Engineer: The target is a DUF3806 domain-containing protein, with this sequence: MKLSLDNIADYADTLVLQVQGGGRTLDYSEASIATLEDLLRVSDELLRSDNFPDAQRNLVVFYNGCYLGEVLSRNLIGVWRFDDNWYDSRIVFPYQGGGIQIQPFHKLFRRVTEGPEENDLVAYYEGLKTRIEGDSIGGDSTVSEDPAPGPE

The starting binder is: MDEKRERAALRLLFRRGYAAMDINNKEAMEELLRLTKDFAEKTENPKFKKVAEGFIRYLEKYRKEQ

Structure prediction before any mutation:
């Protein structure tokens, strides 16, 4: 799958429609990150089991990452920088310091494979929001997240 | 309405900025600087003003390094 501006919303909407069929709402709001985290917590035992297929895990990372990235870019005023490998695609906030950039698919991979204890998406969003919306826009530090090991 | 529209405008300026930087289009960069400065002057939203000013500094840094 190759991401672009023409298809990113459609991929994120795939998750929205799937979740709606199960009776939950994802509306691209900041608050919906808690719903996303709740849904992942329901599935954590299965996602982390030795028998869970890598291909299915990669689809979870992909669709949830598309949704997370859309929430981040829409609410925190960011822009996608798509990579030929969707996993390496970034969101950039080019107004804070030297530009903050993040990799939502790397974040989702850590969340799914390592669980919520250090990778809770709500805590992640709030911490990122604090860095991006801090009083000192343009400033004294540049932050990039280190890549996580993940699918090729 | 105005907030949603201005947020979208900022995101569009960012996209165009990266497109211009990707191909080193100096003329597009100068136009984006002018448009972003105009946005910063006219917006009544203090958060969006600070964002636009941060992007101006980002574009100016890129221009200097060329």
């Amino acid at each position: 799958m190759k991401l672009s501006l023409d298809n990113i919303a459609d991929y994120a909407d795939t998750l929205v429609l799937q979740v709606q069929g199960g009776g939950r709402t994802l509306d691209y709001s900041e608050a919906s990150i808690a719903t996303l985290e709740d849904l992942l917590r329901v599935s954590d035992e299965l996602l982390r089991s030795d028998n869970f297929p890598d291909a299915q895990r990669n689809l979870v990372v992909f669709y949830n990452g598309c949704y997370l990235g859309e929430v981040l870019s829409r609410n925190l005023i960011g822009v996608w920088r798509f990579d030929d490998n969707w996993y390496d695609s970034r969101i950039v906030f080019p107004y804070q310091g030297g530009g903050i950039q993040i990799q939502p698919f790397h974040k989702l991979f850590r969340r799914v494979t390592e669980g919520p204890e250090e990778n809770d998406l709500v805590a992640y969003y709030e911490g990122l929001k604090t860095r991006i919306e801090g009083d000192s826009i343009g400033g004294d530090s540049t932050v990039s997240e280190d890549p996580a090991p993940g699918p090729e | 309405m105005d907030e949603k529209r201005e947020r979208a405008a900022l995101r569009l300026l960012f996209r165009r900025g990266y497109a211009a930087m990707d191909i080193n289009n100096k003329e597009a960069m100068e136009e984006l600087l002018r448009l972003t400065k105009d946005f910063a002057e006219k917006t009544e939203n203090p958060k969006f003003k600070k964002v636009a000013e941060g992007f101006i500094r980002y574009l100016e840094k890129y221009r200097k390094e060329q």

Analyst: Every structure and outcome here is a prediction, and none rests on a measurement.

Engineer: What does R7->D/R11->Y/G54->L/R57->M do to the binder?

Analyst: The modelled interface deteriorates sharply. In the starting design, our template, R7 and R11 on helix 1 lie against target I77, and R11 hydrogen-bonds to target S73 and G78. G54 and R57 on helix 3 only graze the target. The variant has no reliable placement, and no single mutation can be blamed.

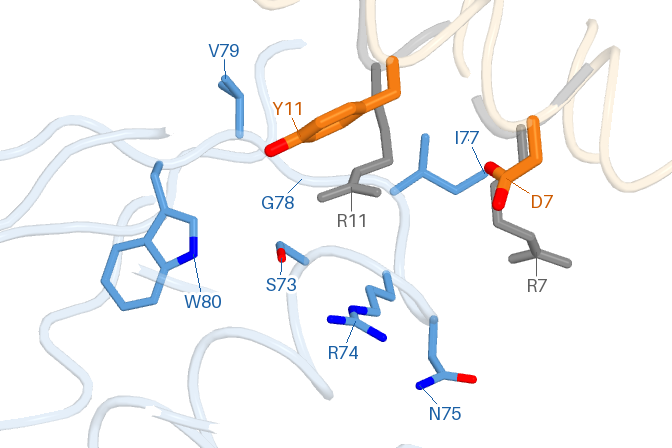
R11->Y and R7->D laid onto the template's pose near target S73, I77 and G78, with old side chains gray, new ones orange and target residues blue. The close-ups each come from a single predicted structure, whose polar contacts are dashed; the discussion ignores those that don't recur across predictions.

Engineer: What about R15->H, on helix 1?

Analyst: It makes the modelled interface deteriorate greatly. Histidine meets target L5 and V79 just as arginine does, so the contacts don't explain the loss.

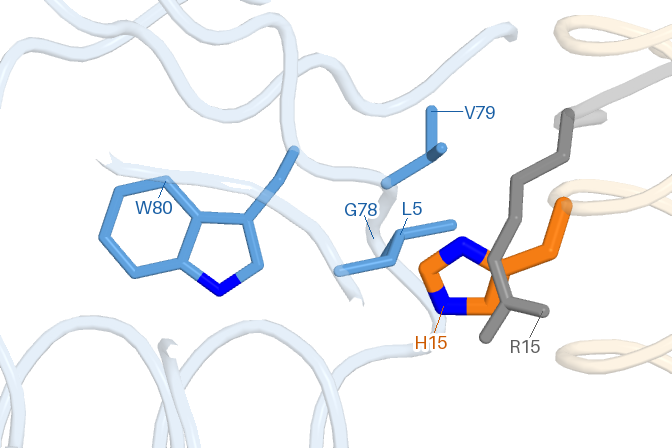
R15->H beside target L5 and V79.

Engineer: And D22->N, further along that helix?

Analyst: There is a large deterioration in the model. Binder D22 forms a salt bridge with target R81, whereas the variant cannot be placed with confidence. Asparagine is similar in size but neutral, which suggests that the negative charge matters.

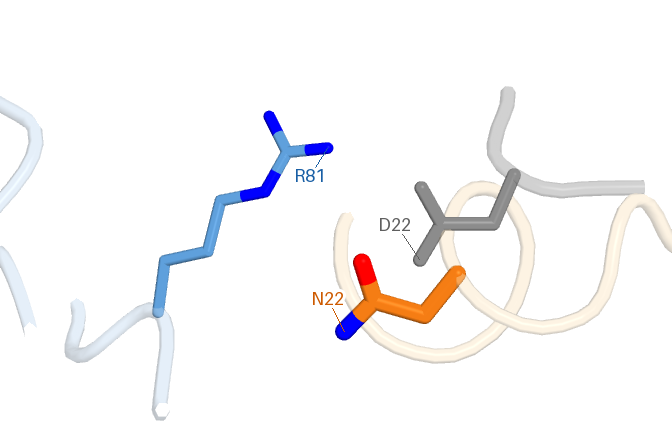
D22->N beside target R81.

Engineer: How does Y58->T on helix 3 fare?

Analyst: The modelled interface deteriorates. Tyrosine rests against target P94 and G98, while threonine hydrogen-bonds to the P94 backbone instead. Binder R15 also loses target V79. The new bond probably cannot replace the ring's broad surface.

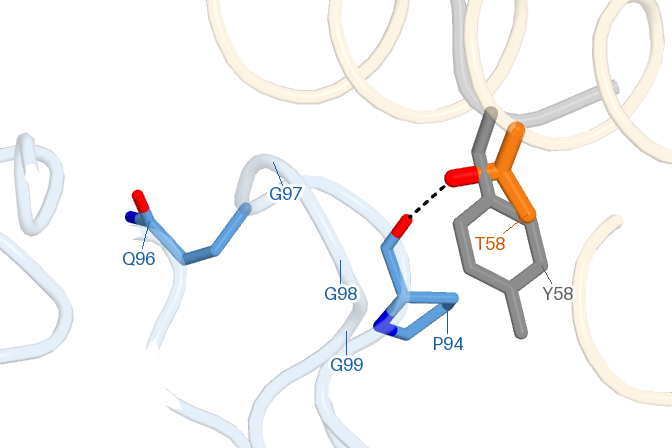
Y58->T near target P94 and G98.

Engineer: What happens with F14->L, on helix 1?

Analyst: The modelled interface improves, and this variant becomes the template. Leucine contacts the same target residues as phenylalanine: I77, V79, P94 and Y95. A smaller aliphatic side chain may fit this hydrophobic patch more comfortably, but the contacts don't show why, and binder R11, R15 and Y58 even lose some.

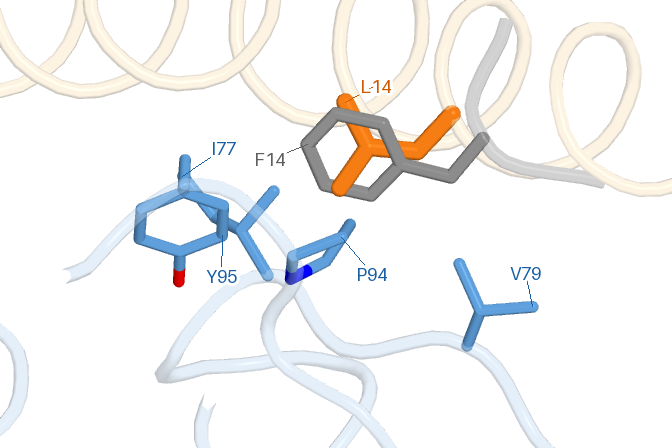
F14->L among target I77, V79, P94 and Y95.

Engineer: What comes of K47->F/G54->S, both on helix 3?

Analyst: Together they make the modelled interface deteriorate. Binder position 47 trades a salt bridge with target E133 for packing against L76, I77 and I132, while still touching E133. S54 meets target P94 and Y95 and bonds to the Q96 backbone. Despite further gains nearby, binder L14 loses target I77 and Y95, and binder Y18 loses P94, which may be the greater cost.

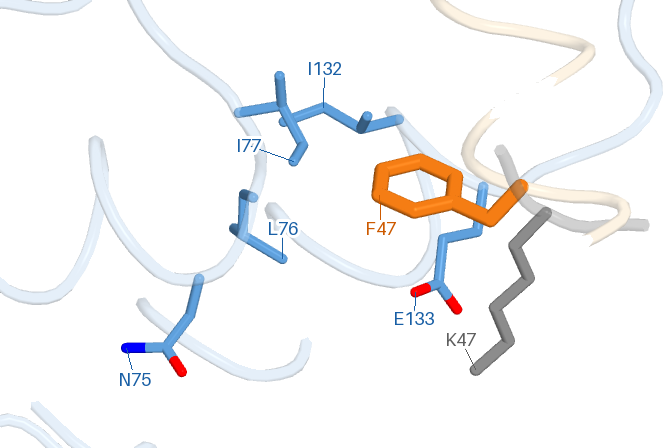
K47->F near target L76, I77, I132 and E133.

Engineer: And K47->F alone?

Analyst: Again the modelled interface deteriorates. The ring finds the same neighbours, the salt bridge goes, and binder L14 parts from target I77 and Y95. Those losses therefore don't require the serine, and in this template the added packing seems not to repay them.

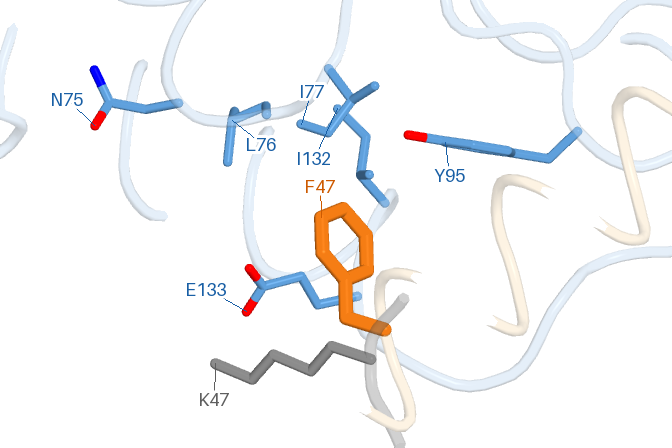
K47->F with target I77, Y95, I132 and E133.

Engineer: How about K47->R/K50->H/V51->F/Y58->M?

Analyst: The modelled interface deteriorates severely, leaving no dependable pose. In the template, K47 and K50 form salt bridges with target E133 and D135, V51 sits against target I77 and Y95, and Y58 covers target P94. Phenylalanine might crowd the valine's site, but these helix 3 mutations cannot be separated.

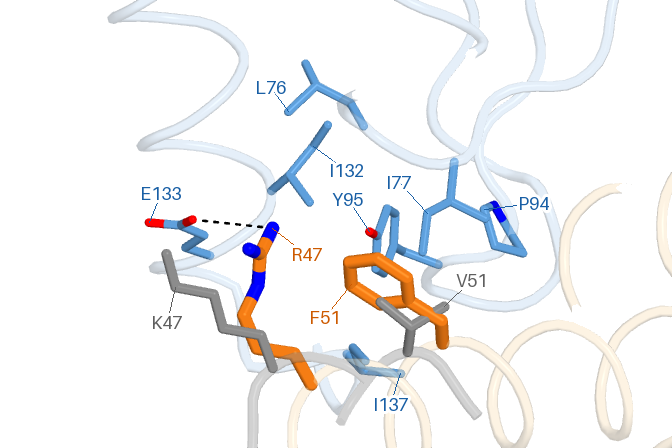
V51->F and K47->R near target I77, Y95 and E133.

Engineer: What does R11->H give?

Analyst: A deterioration of the modelled interface. Arginine bonds to the backbone of target S73 and lies along R74 and I77. The shorter histidine keeps I77 but bonds to the G78 backbone instead, and binder L14 loses target I77. The reduced packing may account for the result.

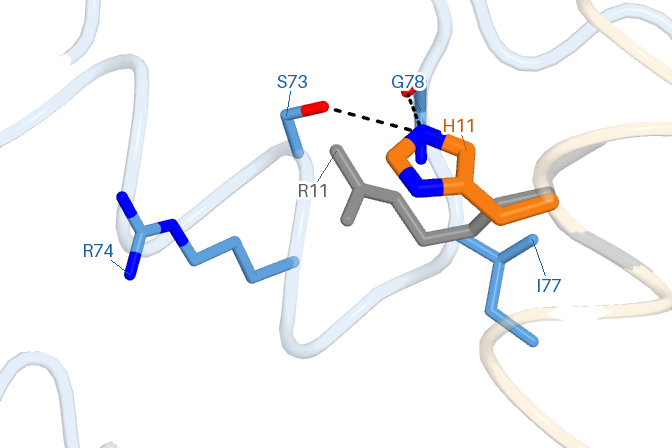
R11->H beside target S73, R74, I77 and G78.

Engineer: And G54->S/R57->E?

Analyst: With that pair the modelled interface deteriorates markedly. Both original residues only brush target Y95. Serine settles against it, while glutamate finds no lasting partner. New backbone bonds form elsewhere, but binder R11, L14 and Y18 lose packing with target I77, Y95 and R81 respectively, so changing helix 3 appears to disturb helix 1.

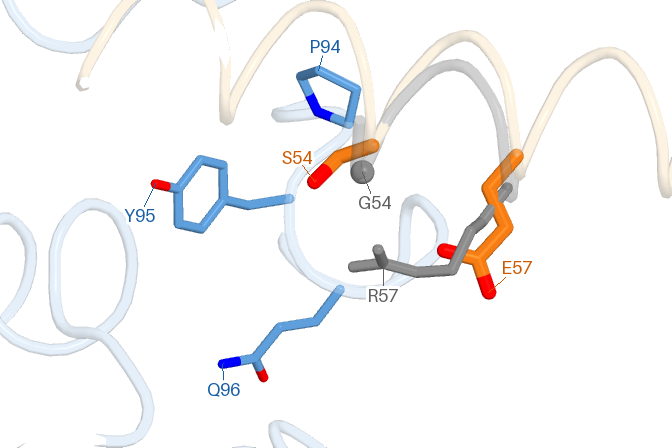
G54->S and R57->E near target P94, Y95 and Q96.

Engineer: What is the effect of Y18->H, on helix 1?

Analyst: The modelled interface deteriorates steeply. Tyrosine spans target V79, R81, V92 and P94, and the histidine variant has no trustworthy placement. A smaller, more polar ring probably cannot cover this largely hydrophobic surface.

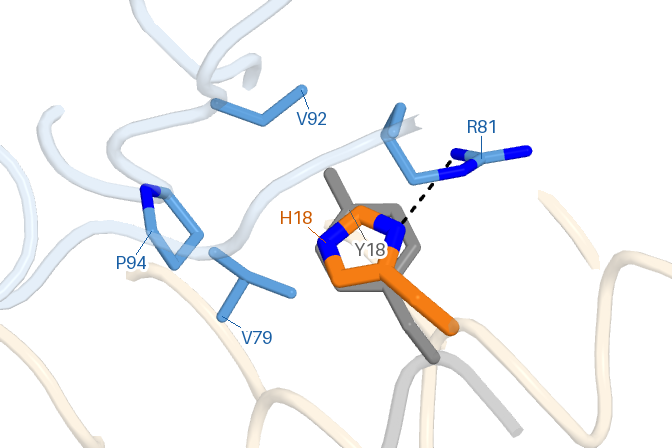
Y18->H with target V79, R81, V92 and P94.

Engineer: How does R11->H/R15->I turn out?

Analyst: The modelled interface improves, so both mutations enter the template. H11 gives up arginine's contact with target R74 but keeps I77, and it hydrogen-bonds to the S73 side chain and the backbones of S73 and G78. I15 only skims target L5 and V79, where arginine leaned on L5. Since R11->H alone is unfavorable, isoleucine makes the difference in this pairing, perhaps by letting the histidine seat better.

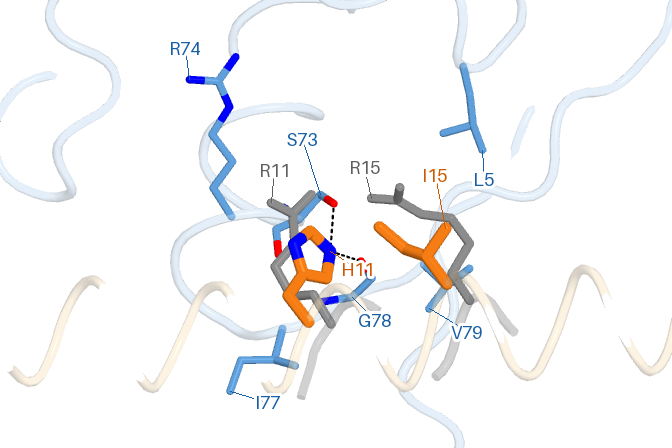
R11->H and R15->I near target L5, S73, G78 and V79.

Engineer: What about K50->R/R57->E?

Analyst: The modelled interface deteriorates. In place of glancing contacts, R50 bonds to the backbone of target E133, and E57 to that of target G97. These gains leave the outcome unexplained, though both variants carrying R57->E fare poorly.

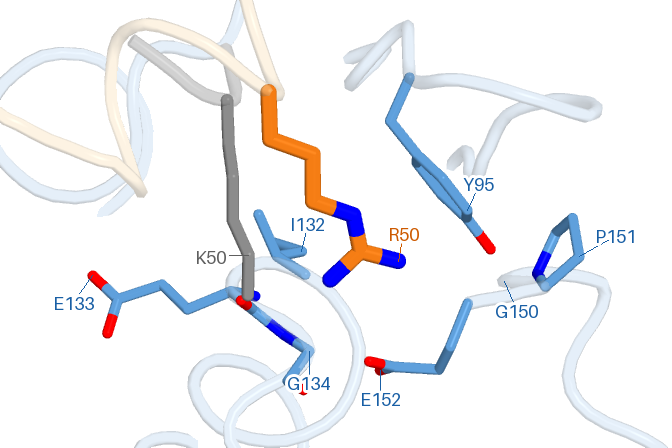
K50->R near target I132, E133 and G134.

Engineer: And R7->M/I15->K/K47->V/F55->H?

Analyst: A large deterioration follows, with no reliable modelled pose. The mutations replace R7, which lies on target N75 and I77, put a charge near target L5 and V79, remove the lysine paired with target E133, and make the ring on target P94 more polar. Any of these could contribute.

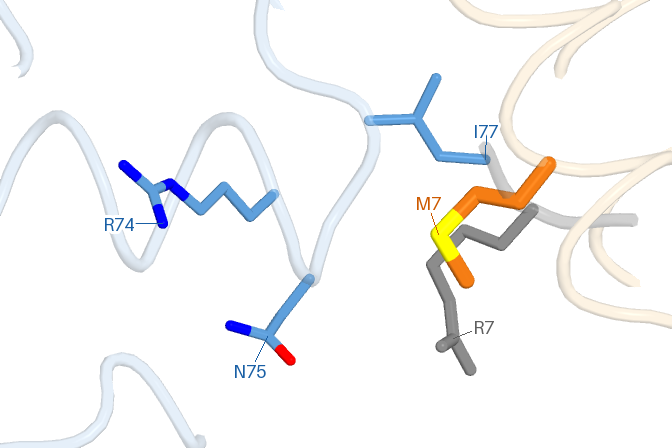
R7->M beside target R74, N75 and I77.

Engineer: What does K47->A/F55->I do?

Analyst: It causes the modelled interface to deteriorate heavily. Neither smaller side chain holds a steady contact, so the salt bridge to target E133 and the ring's packing on P94 vanish together. Binder L14 and Y18 also lose target Y95 and V92. The replacements probably lack the necessary reach.

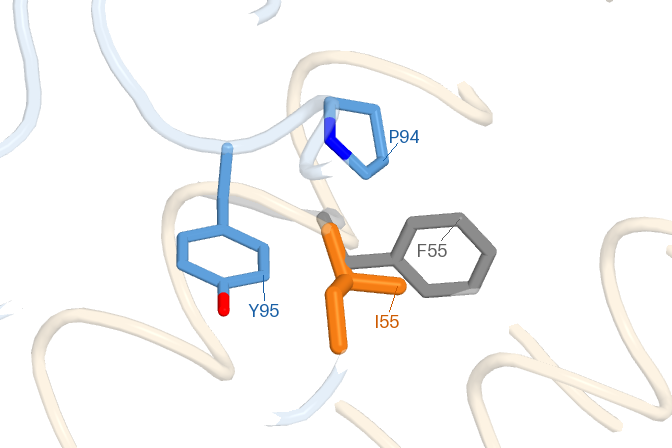
F55->I near target P94 and Y95.

Engineer: How about L14->Y/Y18->D/V51->A/F55->L?

Analyst: The modelled interface deteriorates drastically, and the binder's position becomes uncertain. The original residues cover the target's hydrophobic patch around I77, V79, P94 and Y95. Added bulk at 14, a charge at 18 and smaller side chains at 51 and 55 could each spoil that fit.

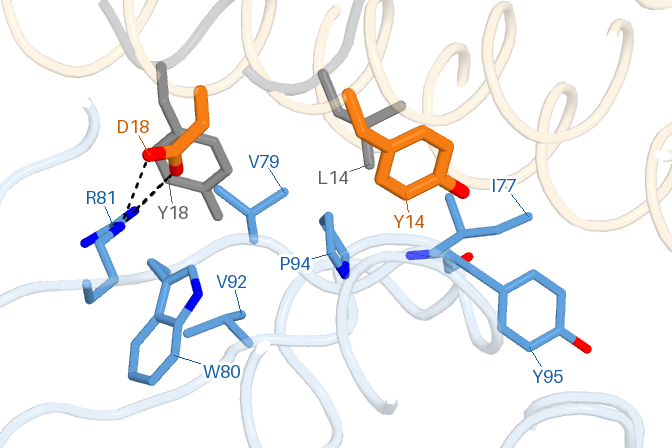
L14->Y and Y18->D near target V79, R81, P94 and Y95.

Engineer: What happens with A19->Q/M29->Q/K47->F/K50->R?

Analyst: The modelled interface improves, making this the template. F47 gives up the salt bridge and nestles against target Y95, I132 and E133. Where lysine made only light contact, R50 hydrogen-bonds to target Q96 and the backbones of I132, E133 and G134. Q19 on helix 1 grazes target L5, and position 29 on helix 2 still has no stable contact. F47 and R50 each appear in unfavorable variants, so they may complement one another, but the glutamines could also contribute.

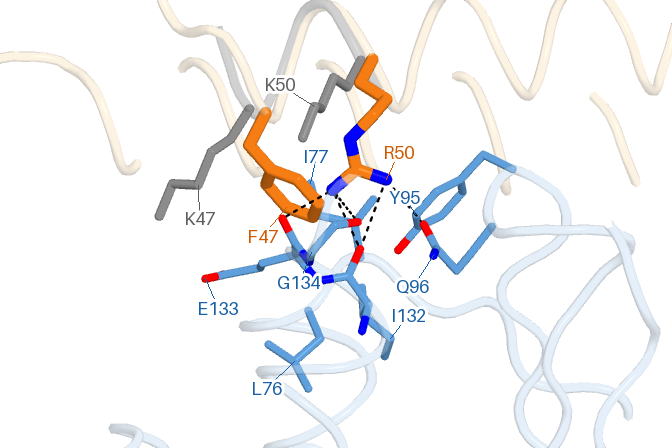
K50->R and K47->F with target Y95, Q96, I132, E133 and G134.

Engineer: And R7->L/I15->R/Y18->P/R50->G?

Analyst: The modelled interface deteriorates sharply. The binder shifts, with L7 now on target D10 and Y11, R15 on target L17, and P18 on target Q20 and G21. The hydrogen bonds of R50 disappear, and binder H11 loses target I77 and G78. Proline may distort helix 1, though its effect is not isolated.

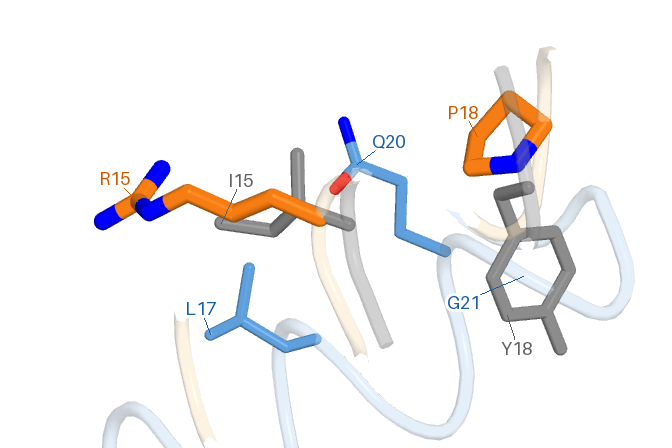
Y18->P and I15->R near target L17, Q20 and G21, with the template laid onto the variant's pose.

Engineer: Which design is best overall?

Analyst: The one carrying R11->H/F14->L/R15->I/A19->Q/M29->Q/K47->F/K50->R. Its interface is confidently modelled and improves greatly on the start. Its sequence is: MDEKRERAALHLLLIRGYQAMDINNKEAQEELLRLTKDFAEKTENPFFKRVAEGFIRYLEKYRKEQ

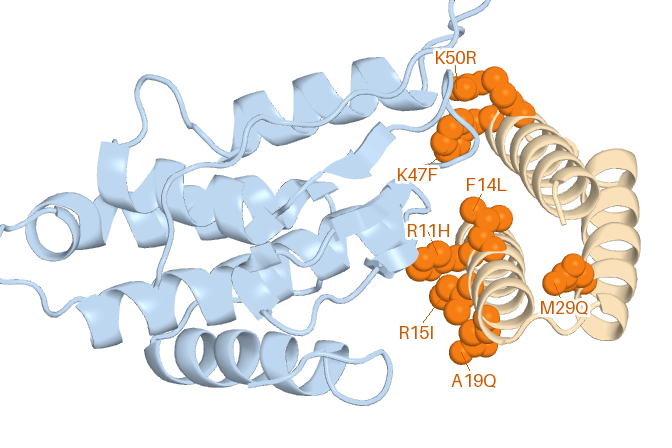
The final complex, with the target pale blue, the binder pale orange and side chains that differ from the start as orange spheres.

Engineer: So what does this target want from a binder?

Analyst: The predictions favor hydrophobic cover for target I77, V79, P94 and Y95, supplied by helices 1 and 3. That means leucine at binder position 14 and large aromatic rings at 18, 55 and 58, alongside the retained L10, F48 and V51.

Around that patch, they favor a negative charge at 22 facing target R81, and histidine at 11 bonding to target S73 and G78, accompanied by isoleucine at 15. Near target I132 to G134, they favor phenylalanine at 47 with arginine at 50, a pairing seen only with Q19 and Q29.

They disfavor neutralizing D22, shrinking Y18 or Y58, histidine at 15, and introducing H11 or F47 alone. Every variant altering G54 or R57 also fares worse, though always with accompanying mutations. Extra local contacts do not ensure a better modelled interface, especially when packing on the central patch is lost.